Interviewer: The target is an Asl1-like glycosyl hydrolase catalytic domain-containing protein from Klebsiella quasipneumoniae, possibly just one domain of it: MNYVDWVVNRYKNYNVTYEIYNEWWSKDIKGYNLDRIMMSANNYVELIKETSEKIHSISPNAKIIAGSLNPLDRRHVYWLEVMMQNGLMNYVDGISIHPYSVNDPDIDFKKIDNFQEEITKRFNNGKTVGIYITEMGYSNSRKGKINALEQEQYIAKYIRLVNSRPYIKGIWWYQLINEKNTTEYESNLGLLNSDLSEKSIMKGFISR

The starting binder is a nanobody, numbered sequentially along its chain: EVQLVESGGGLVQAGGSLRLSCVASGITSGLDDVAWYRQPPGNERDWVATITPVFIHYADSVKGRFTVSRDNAKNTLYLQMNSLEPEDTATYYCWDYFDDIWGQGTLVTVSS

The two are predicted to dock like this:
Amino acid sequence: MNYVDWVVNRYKNYNVTYEIYNEWWSKDIKGYNLDRIMMSANNYVELIKETSEKIHSISPNAKIIAGSLNPLDRRHVYWLEVMMQNGLMNYVDGISIHPYSVNDPDIDFKKIDNFQEEITKRFNNGKTVGIYITEMGYSNSRKGKINALEQEQYIAKYIRLVNSRPYIKGIWWYQLINEKNTTEYESNLGLLNSDLSEKSIMKGFISR
Amino acid sequence: EVQLVESGGGLVQAGGSLRLSCVASGITSGLDDVAWYRQPPGNERDWVATITPVFIHYADSVKGRFTVSRDNAKNTLYLQMNSLEPEDTATYYCWDYFDDIWGQGTLVTVSS
């Protein structure tokens, strides 16, 4: 029994959402190289197809998400579009995003709204594509620099903007060590493939 | 600073053809993801087509009749519209997805 079979069988009596592979794009998407973007997307869809079929053979009602992309990065958006064109929504229940930024959330949510509307219209026949924010956090990066007060205000605004959007199905906040702990995470299963990389081959999110 | 200007609209009889142009001026982070929208009189904007580096995608209502193309040397996007029908009457806009910038629009009128 491979790792996926073992995990899914162990948690099949839980309400689990499975995110297939954390940040697959990081393996191949460097610079603006369309051939690499297309290759990465095609390989990931095949993994998702195989993994989703395996999960559903054990847990037919398990919810599956994939992507872990930054919708604010045009390379990641094109990467997702290739996957969507290749039938990604046949294998997943929603798209996961990691929309890290140093900008005011109002700016980012305009772009996230456009992202969700366009993929829904272009690739899902107008049927709402659910979005899962499986990682998010602010840092004091010098690129967009924000101070601690702005960071706290941005976090609060971010949560309000999420809550006002029915298409956002969940948010899991990544906490920065040098800031006060002001956010809570839902539990993660932290599914790793025998420590072969920093990225998990599959993550599970248990809800009650 | 980035501006999109549509042109090529006009009056055409049903069954005819027009080619619209969308010219970008100024500094752009890329005409990589650009869409055509149209707004029929008295109605909301409808998506028509999108071109990205990886594909071209069309609304069902225009598939087989409309073709999008790009000339990067001229910073120009084209919409070739064939077999026009009165229902295609609208103001046509181009939209740069990542910069969220709309052109001013060009009116297409298709007479029966």

Where does it sit?

Designer: On a mostly helical surface, where target L34, Y78 and V82 offer hydrophobic contact amid charged residues such as R74, E81, E118 and R122. All structures and binding outcomes here are predictions from modelled interfaces, not measurements.

Interviewer: Might the T28I variant be expected to bind more poorly?

Designer: No; it should bind far better, and becomes the incumbent, our best so far. Neither side chain at this CDR1 position steadily touches the target, so the effect may be indirect. Binder D33 gains a salt bridge to target R74 and a hydrogen bond to Y78, while binder S29 and D32 lose their bonds to R74.

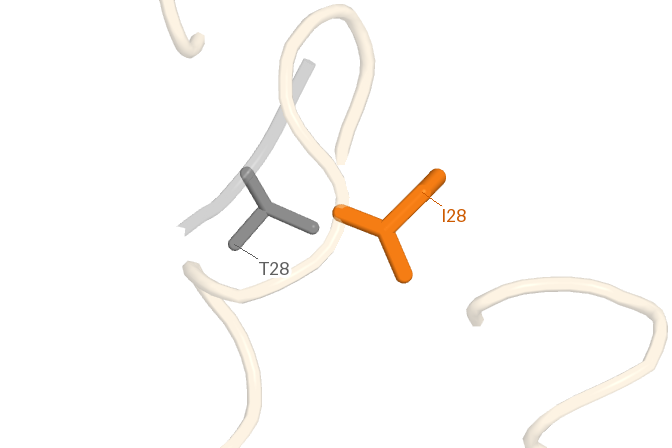
T28I, with no target residue near enough to draw; close-ups show old side chains gray, new ones orange and target residues blue. Each close-up shows one of several predicted models, with close polar atoms joined by dashes; the text follows the consensus of the predictions, so the two can differ.

Interviewer: Weaker or stronger: the binder with T50E and F55I, both in CDR2?

Designer: Predicted far weaker, with no reliable pose. T50 hydrogen-bonds to target E118, which a glutamate might repel, and F55 lies against target E81, V82, Q85 and F123. Either replacement could be responsible.

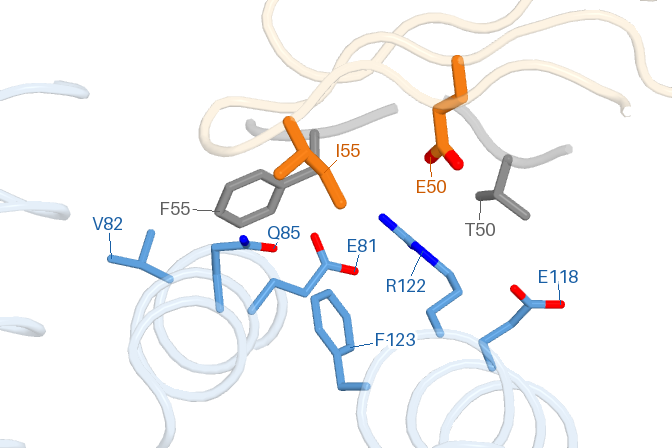
T50E and F55I near target E81, V82, E118 and R122.

Interviewer: If the incumbent acquires F55Y alone, which way would binding move?

Designer: Sharply downward, most likely; its placement becomes uncertain. Tyrosine adds only a hydroxyl, so the ring's spot by target V82 and F123 may lack room or a partner for that polar group.

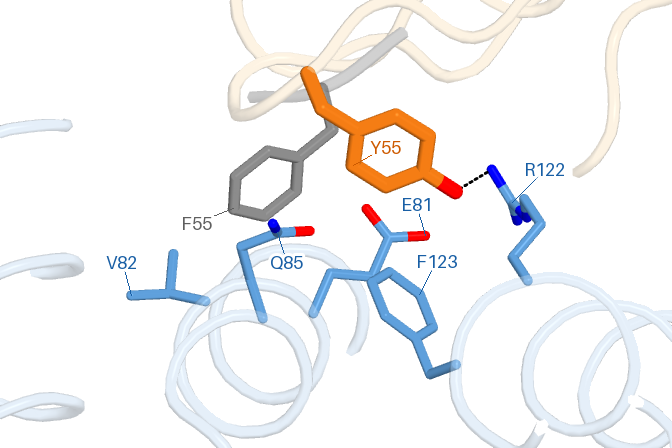
F55Y near target E81, V82, Q85 and F123.

Interviewer: With T52L, is binding tightened or loosened?

Designer: Greatly loosened, by the look of the prediction, which settles on no clear pose. This CDR2 threonine touches and hydrogen-bonds to target E81. Leucine cannot make that bond and may crowd the site.

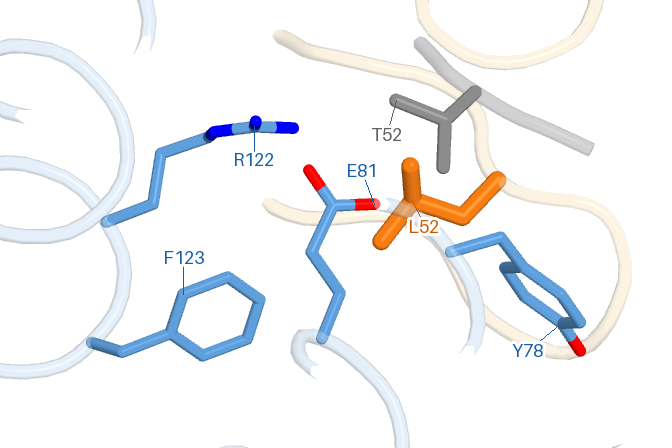
T52L near target Y78, E81 and R122.

Interviewer: Sort F98D into one of three bins: stronger binder, weaker binder, or no change.

Designer: Much weaker binder, as predicted, without a dependable pose. F98 in CDR3 rests on target L72, D73 and R74. Aspartate probably gives up that broad contact while bringing negative charge near D73.

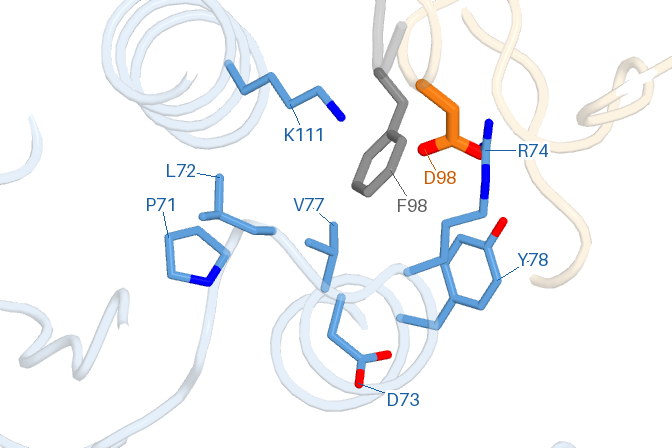
F98D overlaid on the incumbent's pose, near target L72, D73 and R74.

Interviewer: Might F55P with F98P be expected to bind more poorly?

Designer: Yes, far poorer binding is expected, and no convincing complex emerges. Both rings go, one from target V82 and F123, the other from target L72 through R74. The prolines may also distort their loops.

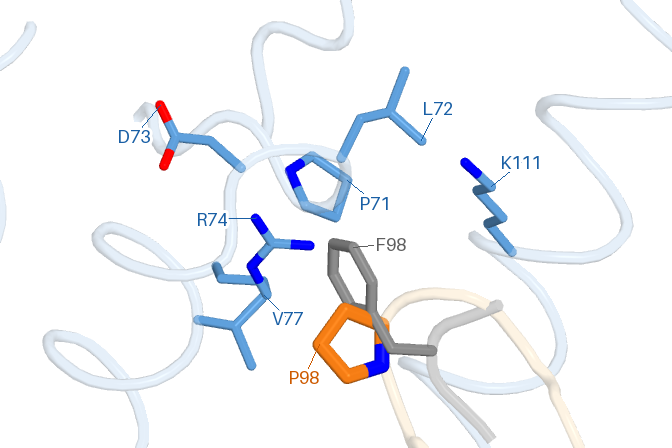
F98P near target L72, D73 and R74.

Interviewer: Weaker or stronger with V54L and D99N?

Designer: Predicted stronger, and both enter the incumbent. In CDR2, valine touches target Y78 and E81, whereas leucine reaches L34, M38 and Y78, a more hydrophobic setting. In CDR3, N99 gives up aspartate's salt bridges to target R74 and K111, and only grazes R74. This pairing cannot apportion the credit.

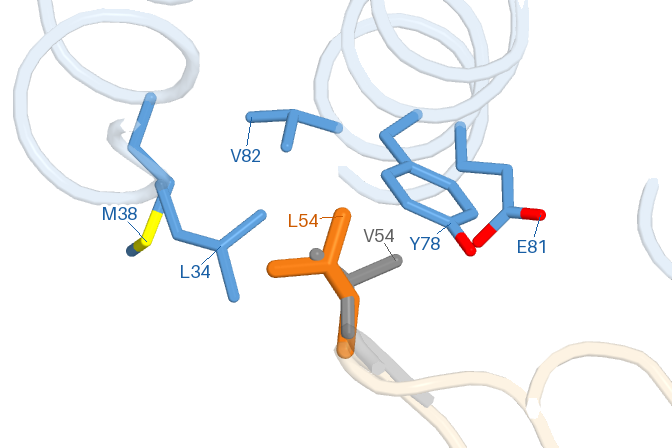
V54L near target L34, M38 and Y78.

Interviewer: Suppose the incumbent acquires W95S. Which way does binding go?

Designer: Upward, most likely, so it is kept. The CDR3 tryptophan leans on target N114; serine has no lasting contact. Removing bulk may let neighbours settle, since binder Y97 now lies against N114, and framework Y37 touches target E117 and hydrogen-bonds to E118.

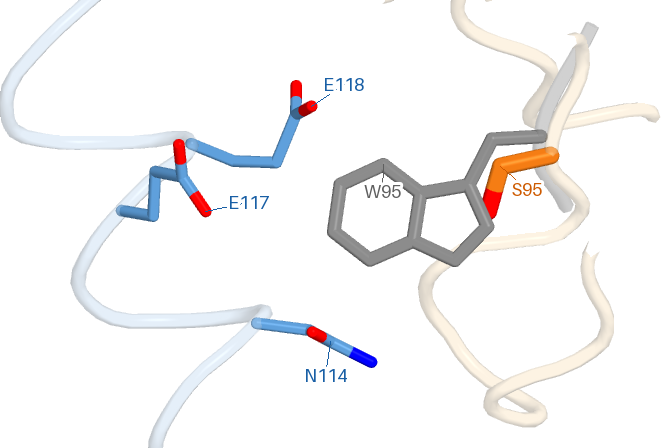
W95S near target N114, E117 and E118.

Interviewer: Do L31R and Y97S together tighten or loosen binding?

Designer: They loosen it, going by the prediction. R31 in CDR1 reaches target Y32, where leucine has no steady contact. S97 in CDR3 retains the contacts with target N114 but trades ring packing on E118 for a hydrogen bond. That may be a poor exchange, though either replacement could be at fault.

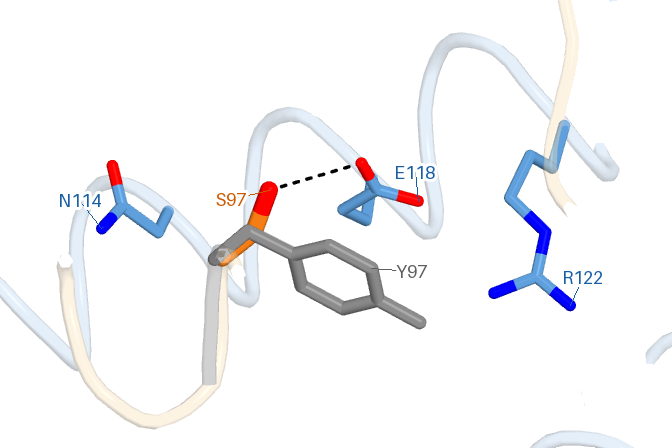
Y97S near target N114, E118 and R122.

Interviewer: Which bin for Y97R: stronger, weaker or no change?

Designer: Weaker, in the prediction. Arginine keeps tyrosine's contacts and adds a hydrogen bond to target N114 and salt bridges to E117 and E118. Those gains don't explain the result; perhaps they fail to repay the cost of desolvating and immobilising a flexible, charged side chain.

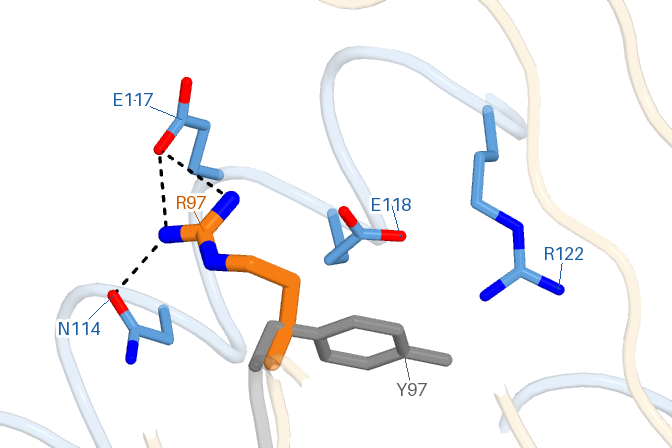
Y97R near target N114, E117 and E118.

Interviewer: Might H57N be expected to weaken binding?

Designer: Yes, and heavily. This CDR2 histidine hydrogen-bonds to target Q85 and R122 and nestles against R122 and F123. Asparagine retains only the Q85 bond, suggesting that polarity alone cannot replace the ring.

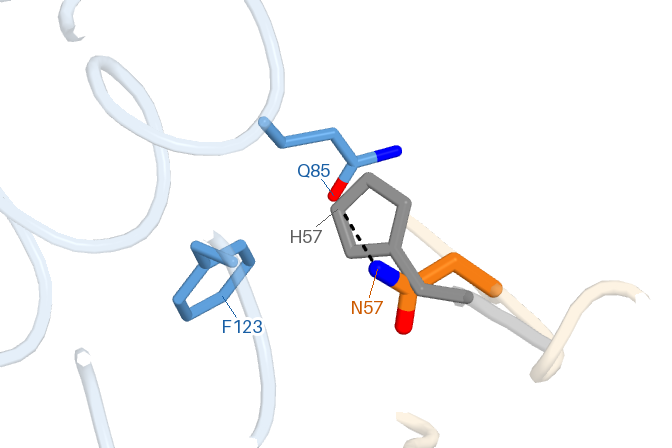
H57N near target Q85 and F123, with the old binder overlaid on the new pose.

Interviewer: Weaker or stronger with H57F and F98L?

Designer: Predicted far weaker, with the docking unresolved. Phenylalanine supplies a ring but cannot form histidine's bonds to target Q85 and R122. Leucine may cover less of target L72, D73, R74 and V77 than F98 does. Their effects can't be separated.

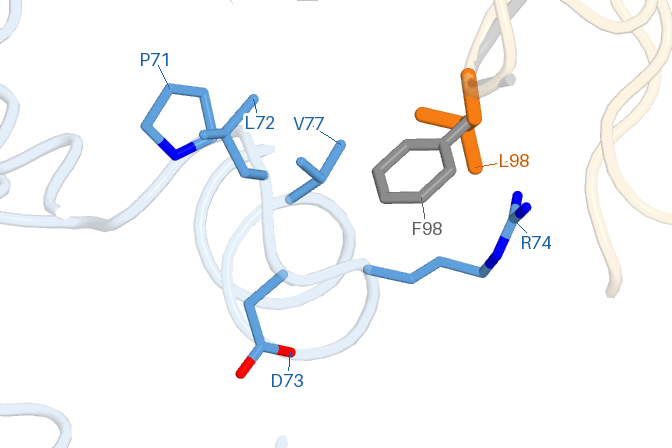
F98L overlaid on the incumbent's pose, near target L72, R74 and V77.

Interviewer: Give the incumbent L54K and Y97W. Where would binding move?

Designer: Steeply downward, most likely. Lysine keeps leucine's contacts with target L34 and Y78, adding M38 and a salt bridge to D35. Tryptophan reaches target V77 and F115 but loses the backbone hydrogen bond to N114. The pose shifts and binder D33 lets go of Y78, so the new contacts may come at the expense of overall fit.

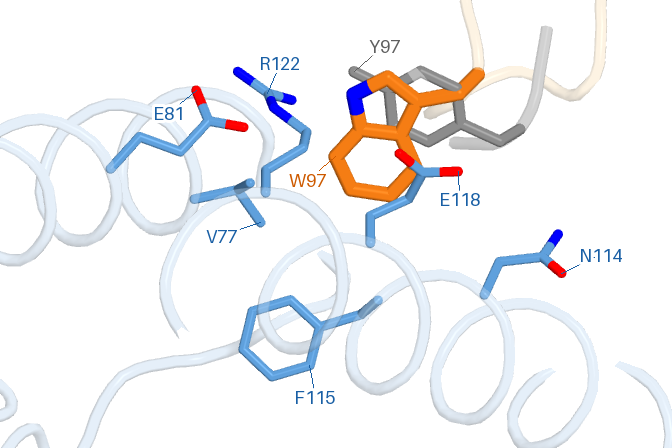
Y97W near target V77, N114, F115 and E118.

Interviewer: With D96E in CDR3, tightened or loosened?

Designer: Loosened, the model suggests. Aspartate merely brushes target R74, while the longer glutamate forms a salt bridge with it. However, binder Y97 stops packing against target N114, and binder D33 comes near the like charge of target E81, which may outweigh the gain.

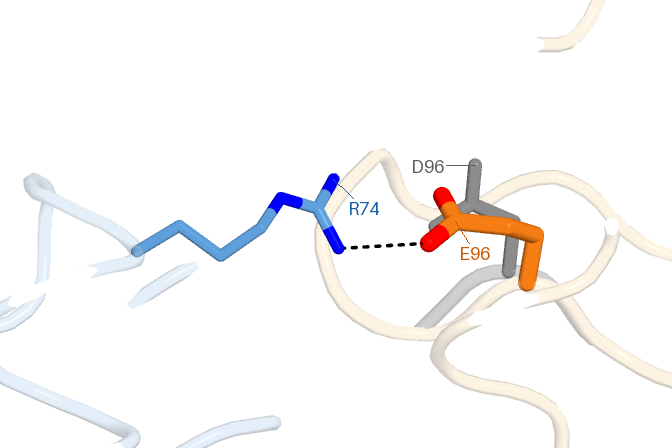
D96E near target R74.

Interviewer: Sort L54F: stronger binder, weaker binder, or no change?

Designer: Much weaker binder, by prediction. The ring adds target I37, M38 and V82 to leucine's L34 and Y78. Yet binder H57 loses its packing on target R122, and binder Y97 on N114, so the bulk may displace the rest of the interface.

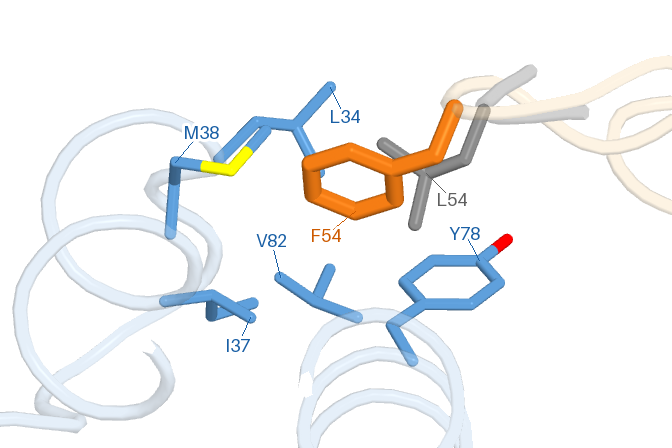
L54F near target L34, I37, M38, Y78 and V82.

Interviewer: Might L54V, restoring the original residue, be expected to bind more poorly?

Designer: Yes, far poorer binding is expected. Valine scarcely reaches target L34, whereas leucine sits against both L34 and Y78. This isolates leucine's value in the incumbent: it seems long enough to fill the patch without crowding it.

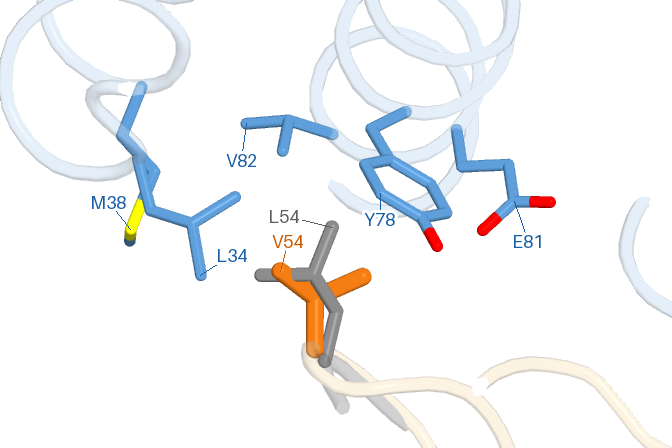
L54V near target L34, M38 and Y78.

Interviewer: Weaker or stronger with N99P?

Designer: Predicted far weaker, with no trustworthy pose. N99 only skims target R74 and K111, so lost contacts explain little. Proline may constrain the CDR3 backbone and misplace the neighbouring F98.

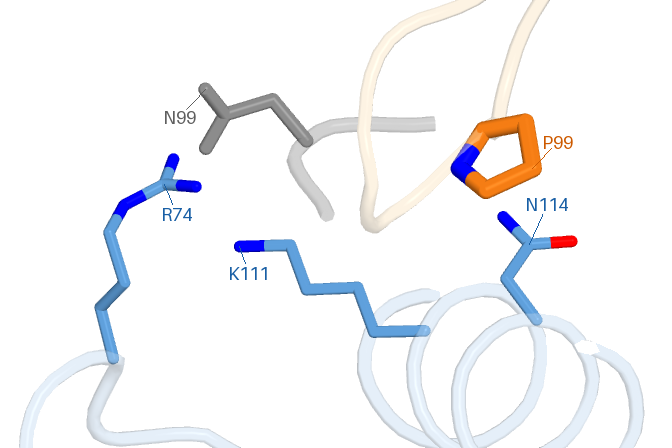
N99P overlaid on the incumbent's pose, near target R74, K111 and N114.

Interviewer: Which design comes out best overall?

Designer: The one carrying T28I, V54L, W95S and D99N, with a confidently modelled interface and far better predicted binding than the start: EVQLVESGGGLVQAGGSLRLSCVASGIISGLDDVAWYRQPPGNERDWVATITPLFIHYADSVKGRFTVSRDNAKNTLYLQMNSLEPEDTATYYCSDYFNDIWGQGTLVTVSS

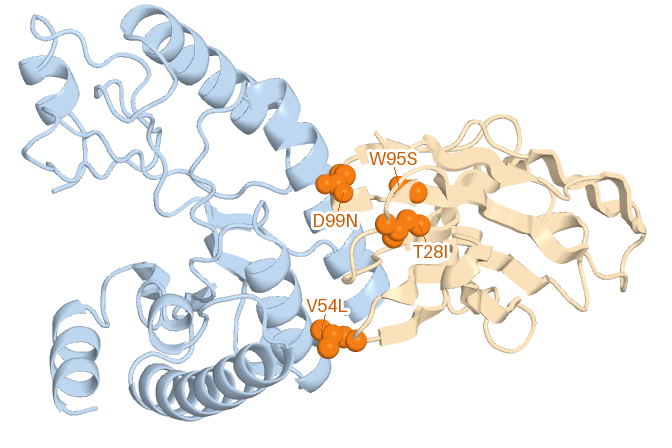
The final complex, target pale blue and binder pale orange, with side chains that differ from the start as orange spheres.

Interviewer: What does this target want from a binder?

Designer: The predictions favor a medium-sized aliphatic side chain at binder 54, against target L34 and Y78, and phenylalanines at 55, against target E81, V82 and Q85, and at 98, against target L72 through R74 and V77. They favor histidine at 57, which both packs and hydrogen-bonds around target Q85, R122 and F123, and tyrosine at 97, by target N114 and E118.

In support, binder D33 pairs with target R74 and Y78, binder Y37 and T50 bond to target E118, and framework R45 and W47 meet target E117 and R122 respectively. Away from steady contact, isoleucine is favored at 28 and a small serine at 95.

The predictions argue against leucine at 52, a hydroxyl on the ring at 55, aspartate at 98, proline at 99, and shrinking or enlarging leucine 54. Nor do they reward extra salt bridges at 96 or 97: added contacts alone are a poor guide to predicted binding here.